Scientist: The target is a protein kinase domain-containing protein from the Bacillus cereus group: VYTEREVLKILYEILEIVSVFHNKGIIHRDLRIPNILMKENQISIIDFGLAKLKGEGDERATAYEGEQALMREVHFRSDFYALGHFSLFLLYAGYESNEKHEKHEKPWYDELTLENYNREMLMRMLQIKTPYYENVQDLKKDIAFALERMEVPCFKSF

The starting design is a 65-residue minibinder: MSRRYGKQYKIVEKLREFVKKNPDKTHLPFEDFLETLSDDELDEVYEMDEDFYEELEKMFEILKK

Here is the predicted structure of the unmutated complex.
Amino acid sequence: VYTEREVLKILYEILEIVSVFHNKGIIHRDLRIPNILMKENQISIIDFGLAKLKGEGDERATAYEGEQALMREVHFRSDFYALGHFSLFLLYAGYESNEKHEKHEKPWYDELTLENYNREMLMRMLQIKTPYYENVQDLKKDIAFALERMEVPCFKSF
Amino acid sequence: MSRRYGKQYKIVEKLREFVKKNPDKTHLPFEDFLETLSDDELDEVYEMDEDFYEELEKMFEILKK
Repeated sequence: VYTEREVLKILYEILEIVSVFHNKGIIHRDLRIPNILMKENQISIIDFGLAKLKGEGDERATAYEGEQALMREVHFRSDFYALGHFSLFLLYAGYESNEKHEKHEKPWYDELTLENYNREMLMRMLQIKTPYYENVQDLKKDIAFALERMEVPCFKSF
Repeated sequence: MSRRYGKQYKIVEKLREFVKKNPDKTHLPFEDFLETLSDDELDEVYEMDEDFYEELEKMFEILKK
């Protein structure tokens, strides 16, 4: 079970790894739960079998639909889209639904209690809200700023 | 469906524990793990997200190594 701050720390660590291959022009295009290994406080990214270089074409592009189309786009933002979903996966780890009397499922942004700036960041990663993140540096900058904002000064309650 | 991530996380944790508790991994079928799941968990695996079954199966093979 992860707090909002812990999820941001994990995401930042993942993005440090992502920046290594993004700086080489490589887009992973398959950043799913089984491909992000979290063992013994270490994070590894595996399985570059669907990876492509920035500017490379994709003959299968017209076959993708919905969420898969966003995940498979040959653009750095497809990896941020995938990591938005991974972040939601972690945020929901401790969520307990009281769904017996609700007729409609709420979207995650109404259901999860998040700082507004983290909700907005995730919406931009998931391409729900413009501007989208298009490079790893801008996303890491926003995460670092969010982590500073969430820290309580030592002379006040946290 | 946002609430599915919570159920998915719990199923993934069960998978990790299942593999950990079965030290003879050479003949450990994925179906044996699936048999440990409740009906609600099986609904999540089979019906709600077509990618989740494949993700679990891939995870299972990775964890066995």

How does it sit?

Colleague: Its first helix lays Y5, Y9 and V12 around target F89, while its N-terminus reaches the acidic region near target E105. Its fourth helix covers target P34. Every structure and binding outcome here comes from a model, not a measurement. Each candidate is compared with the reference, the best design so far.

Scientist: Binder K10 forms a salt bridge with target E96, and binder E55 with target R32. Is K10→R with E55→K a gain, a loss or neutral?

Colleague: A predicted loss, with no reliable placement. Lysine may repel target R32, though neither substitution is isolated.

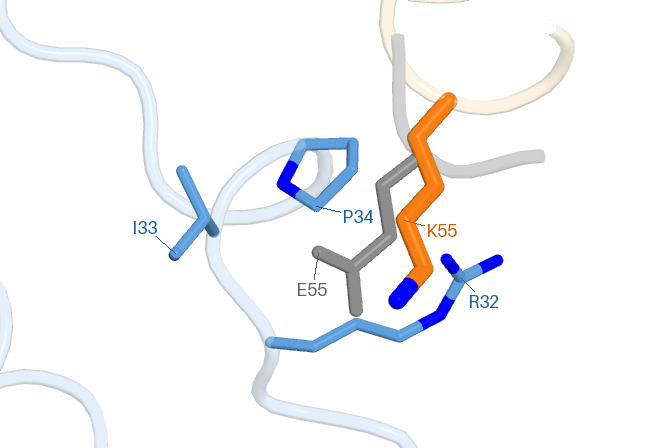
E55→K near target R32, I33 and P34, with the old side chain gray, the new orange and target residues blue. In every panel, a dashed line is a polar contact in that particular model; the description keeps to bonds found in a majority of the models.

Scientist: Binder S2 touches target Y92 and hydrogen-bonds to the backbone of target W108. Does S2→G do anything?

Colleague: Yes, it greatly strengthens predicted binding and becomes the reference. G2 makes a backbone hydrogen bond to target E105, binder M1 reaches target P107, and binder R3 gains contacts with target E102 and E105. Glycine's flexibility probably lets the terminus settle along this loop.

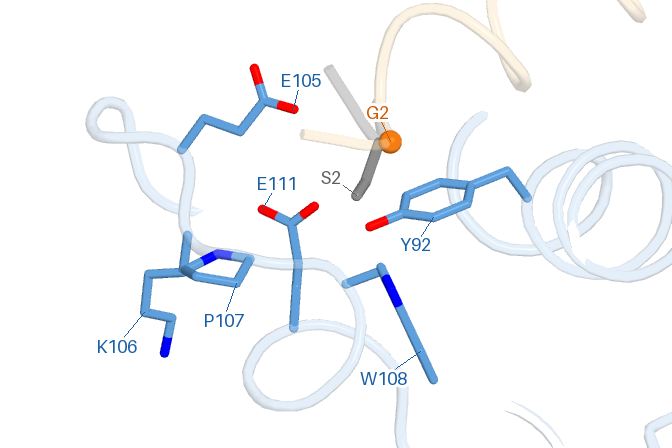
S2→G near target Y92, E105 and W108.

Scientist: Binder M1 lies against target E105, K106 and P107, and R3 pairs with target E111. Would M1→Q with R3→E bind less well?

Colleague: Yes, far less well in the prediction, with no dependable pose. Glutamate among the target's acidic residues is a plausible cause.

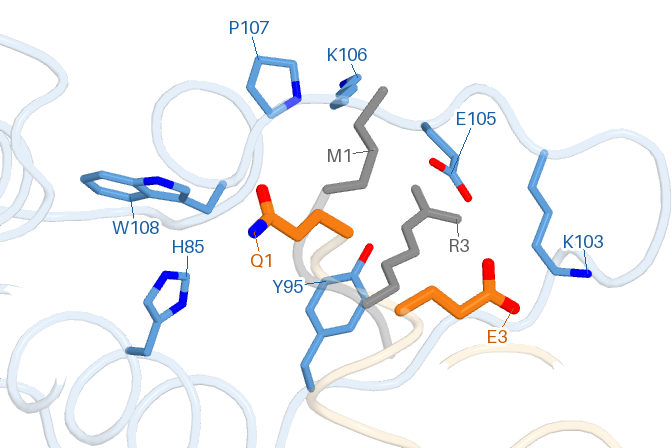
M1→Q and R3→E near target Y95, E105 and P107.

Scientist: Binder K10 now has no steady contact, and I62 rests on target L37. How does binding shift with K10→L and I62→M?

Colleague: Sharply downward, as modelled. L10 grazes target E96 and M62 meets target I46. Binder G2 loses its hydrogen bond, M1 its contact with target P107, and E54 its salt bridge to target R32, suggesting the whole binder shifts.

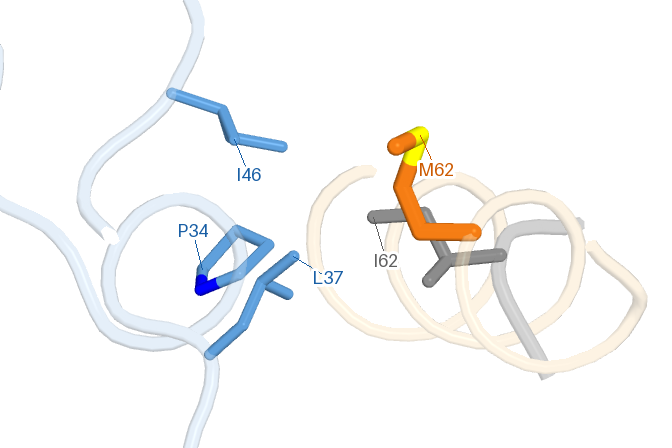
I62→M near target P34, L37 and I46.

Scientist: Binder Q8 brushes target F89, while K10 lacks a steady partner. Does Q8→N with K10→D lose or gain affinity?

Colleague: It loses much of its predicted affinity, and its placement is uncertain. Aspartate might repel target E96, but the sparse original contacts explain little.

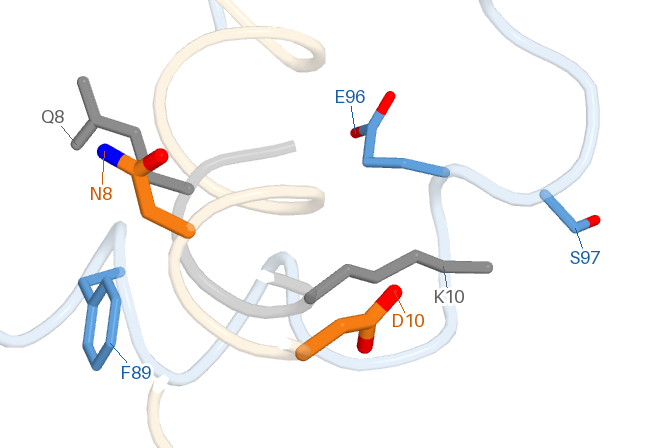
Q8→N and K10→D near target F89, E96 and S97.

Scientist: Binder R3 bonds to target Y95 and E111, and K58 to target N35 and D47. Does R3→M with K58→Q improve binding?

Colleague: No, computed binding is far worse, without a trustworthy pose. Removing both positive charges probably costs their salt bridges.

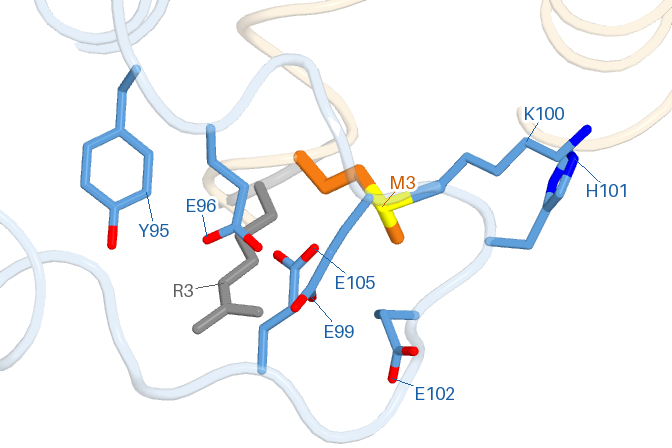
R3→M near target Y95, E102 and E105.

Scientist: With those same contacts at stake, how would you label R3→E with K58→R?

Colleague: A large predicted loss, with the arrangement unresolved. Arginine preserves the charge at binder position 58, so suspicion falls on the reversal at 3, without proof.

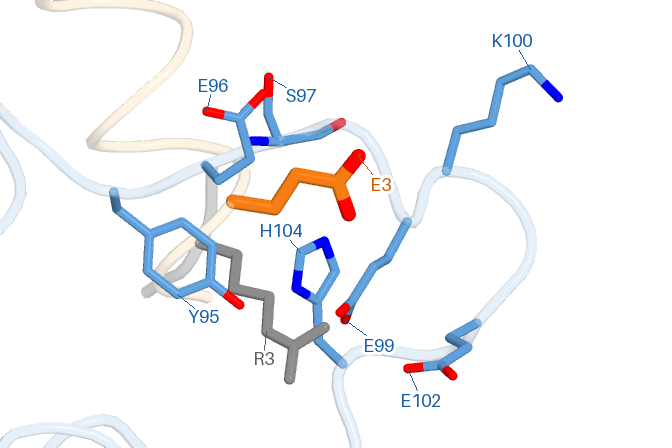
R3→E near target Y95, E99 and E102.

Scientist: Binder M1 lies along target E105 to P107, and K7 has no stable contact. Does M1→I with K7→N affect binding?

Colleague: Yes, it greatly weakens modelled binding, and no clear pose emerges. Branched isoleucine might fit the loop poorly, or asparagine might destabilize the binder's helix.

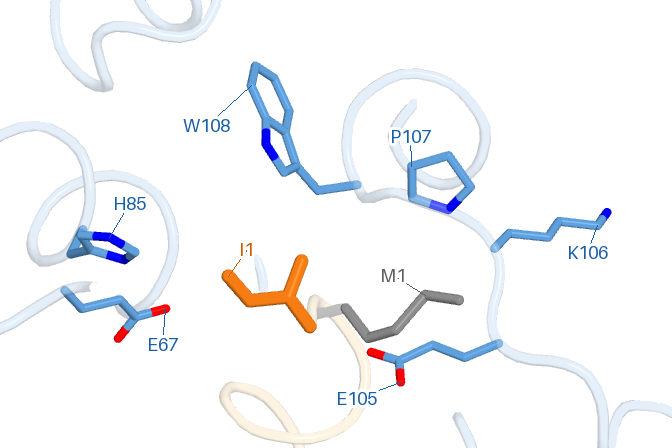
M1→I near target E105, K106 and P107.

Scientist: Binder Y5 hydrogen-bonds to target H85, and Y9 contacts target Y2, F89 and A93. Would Y5→F with Y9→F bind less well?

Colleague: Yes, it is expected to bind far less well, and cannot be placed reliably. Both rings remain, so at least one hydroxyl probably matters.

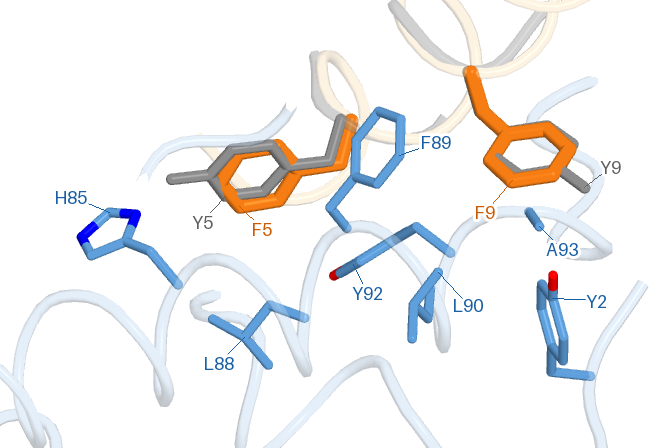
Y5→F and Y9→F near target Y2, H85 and F89.

Scientist: Binder M1 and R3 hold the target's E105 loop and E111. Which way does binding move with M1→H and R3→N?

Colleague: Steeply downward in the prediction. H1 only skims target E105 and K106, and N3 target Y92 and E111. Binder G2, Y9 and E54 also lose contacts. Short, neutral asparagine probably cannot replace arginine's network.

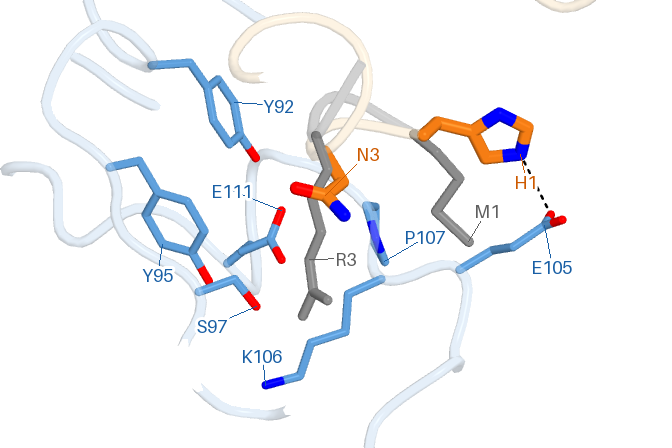
M1→H and R3→N near target Y92, E105 and E111.

Scientist: Binder M1 rests on that loop, and K10 has no fixed partner. Does M1→F with K10→L gain or lose affinity?

Colleague: It loses predicted affinity. F1 keeps the loop contacts, while binder L10 and K7 meet target E96, so the contacts don't explain the loss.

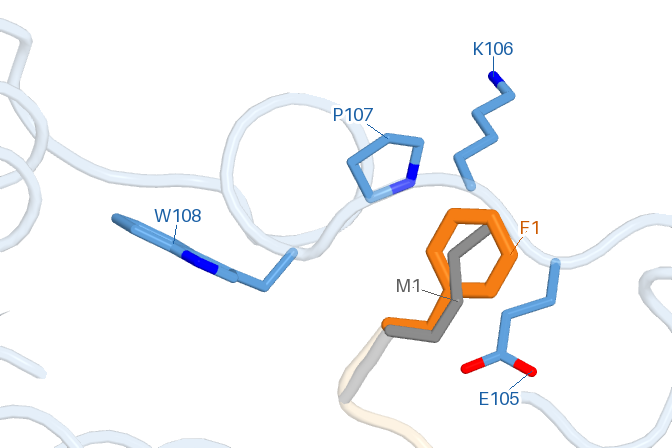
M1→F near target E105, K106 and P107.

Scientist: Binder R3 pairs with target E111, and G6 lightly touches target Y92. Does R3→Q with G6→M help?

Colleague: No, modelled binding is far worse, with no convincing pose. Lost charge, crowding by methionine or both could be responsible.

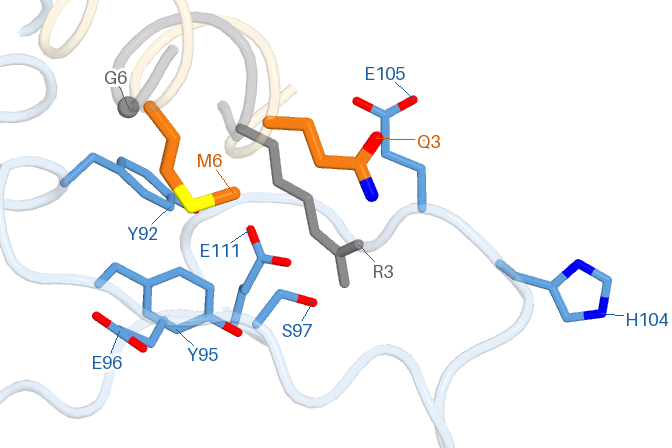
R3→Q and G6→M near target Y92, Y95 and E111.

Scientist: Binder E55 pairs with target R32, and M59 sits against target I33 and P34. Is E55→Q with M59→L a gain, a loss or neutral?

Colleague: A predicted gain, and both substitutions enter the reference. Q55 still touches target R32 and P34 and adds a hydrogen bond to the backbone of target I33, while L59 rests on target P34. Binder D51 replaces E54 in pairing with target R32, binder K58 no longer sits near that like charge, and Q8 settles against target F89. Better polar matching may explain the gain, but neither substitution can take sole credit.

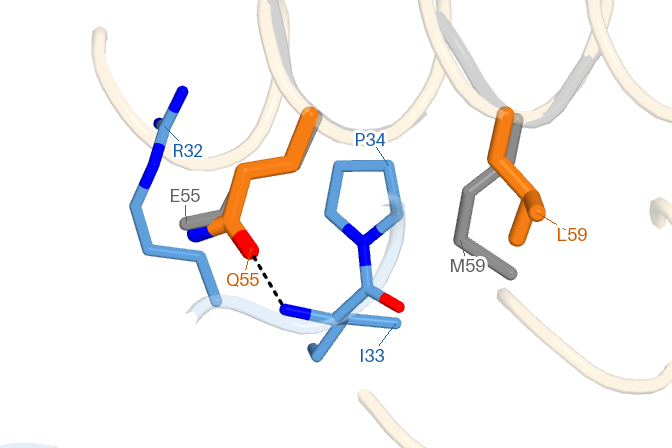
E55→Q and M59→L near target R32, I33 and P34.

Scientist: Binder R4 has no steady contact, and K10 now grazes target Y95. Does R4→K with K10→R do anything?

Colleague: Yes, it strengthens computed binding, and both carry forward. K4 has no steady partner either and R10 only grazes target Y95, leaving the gain unexplained. It does make E55→K the likelier cause of the first candidate's loss.

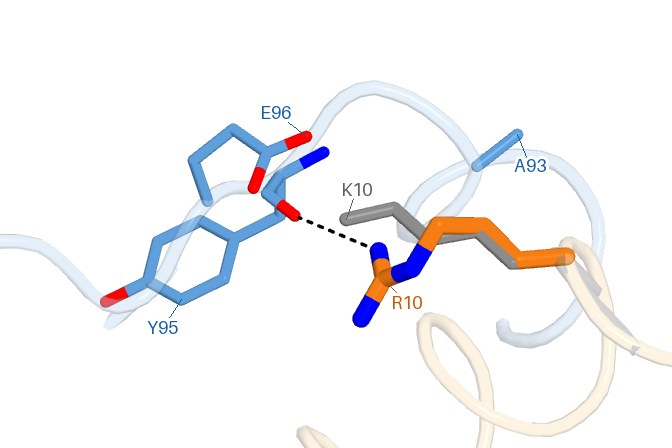
K10→R near target A93, Y95 and E96.

Scientist: Binder G6 just reaches target Y92. Would G6→A bind less well?

Colleague: No, about as well by prediction, so the reference stays. A6 nestles against target Y92 and Y95, where a methyl apparently fits but adds little.

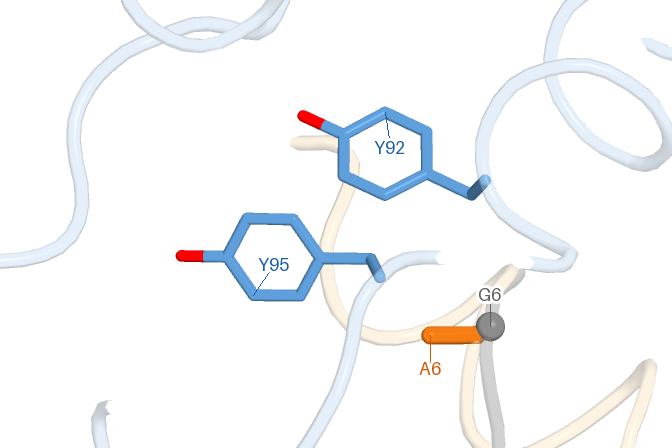
G6→A near target Y92 and Y95.

Scientist: How does binding shift when G6→A, beside target Y92, comes with D40→E, at a binder position lacking steady contact?

Colleague: Predicted binding doesn't shift, and neither is kept. A6 touches target Y92, while E40, in the binder's third helix, seems to stay outside the interface.

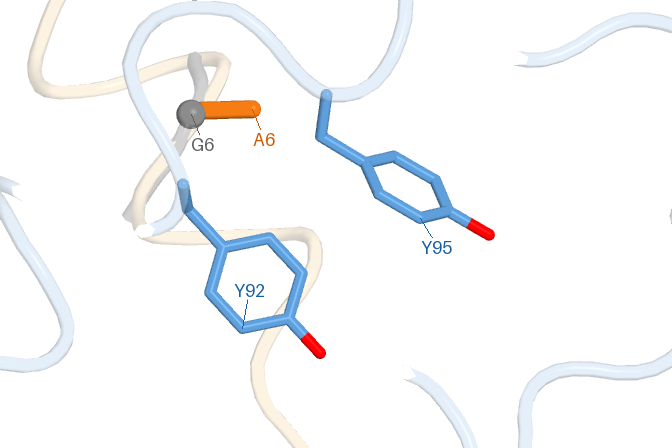
G6→A beside target Y92 and Y95.

Scientist: Binder M1 contacts target E105 to P107, and Y46 has no lasting contact. Does M1→Q with Y46→Q lose or gain affinity?

Colleague: Neither, as computed, so the reference stands. Q1 retains only target E105, and Q46 finds no partner. This tolerance suggests R3→E drove the earlier loss involving M1→Q, although the reference differs.

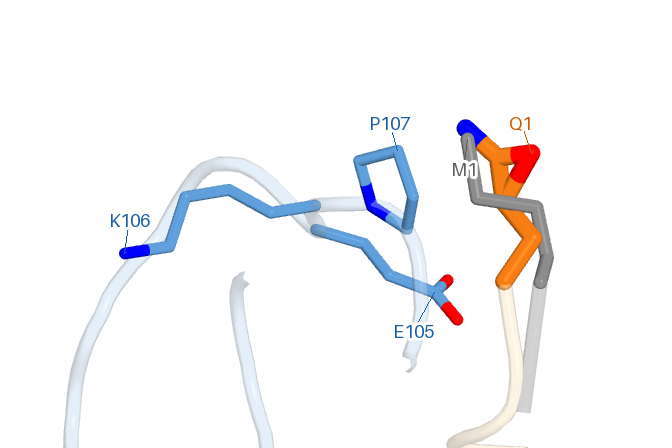
M1→Q near target E105, K106 and P107.

Scientist: Binder Y5 hydrogen-bonds to target H85 and lies against target L88, F89 and Y92. Does Y5→F alone improve binding?

Colleague: No, predicted binding worsens. F5 keeps the ring contacts but loses the hydrogen bond, which points to a useful hydroxyl.

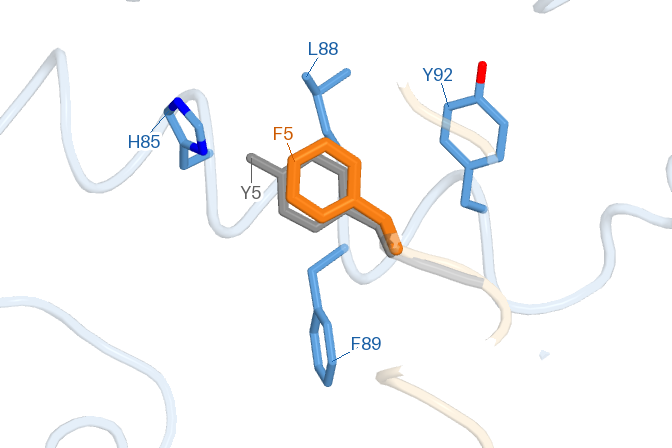
Y5→F near target H85, L88, F89 and Y92.

Scientist: Which design comes out best?

Colleague: The one carrying S2→G, R4→K, K10→R, E55→Q and M59→L. Its interface is confidently modelled, and it is predicted to bind far better than the start: MGRKYGKQYRIVEKLREFVKKNPDKTHLPFEDFLETLSDDELDEVYEMDEDFYEQLEKLFEILKK

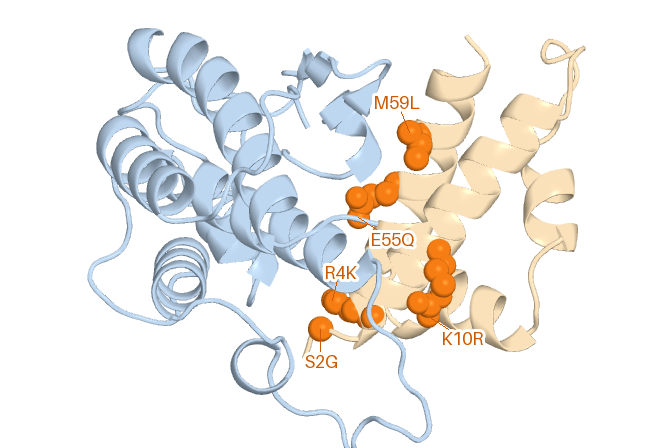
The final complex, with the target pale blue, the binder pale orange and side chains that differ from the start as orange spheres.

Scientist: What does this target want from a binder?

Colleague: At the binder's N-terminus, the predictions favor glycine at 2 and a long, positive arginine at 3, engaging the target's E105 loop and E111. In the first helix, they favor tyrosine at 5, bonded to target H85, with aromatic Y9 and nonpolar V12 covering target F89. Position 6 accepts glycine or alanine, and K4 with R10 helps for unclear reasons. In the fourth helix, they favor neutral, polar Q55 together with hydrophobic L59, while I62 also meets target P34 and positive K58 reaches target N35 and D47.

They argue against removing the hydroxyl of binder Y5. Replacing R3, putting lysine at 55, or putting leucine or aspartate at 10 also looks unfavorable, though that evidence comes only from paired substitutions.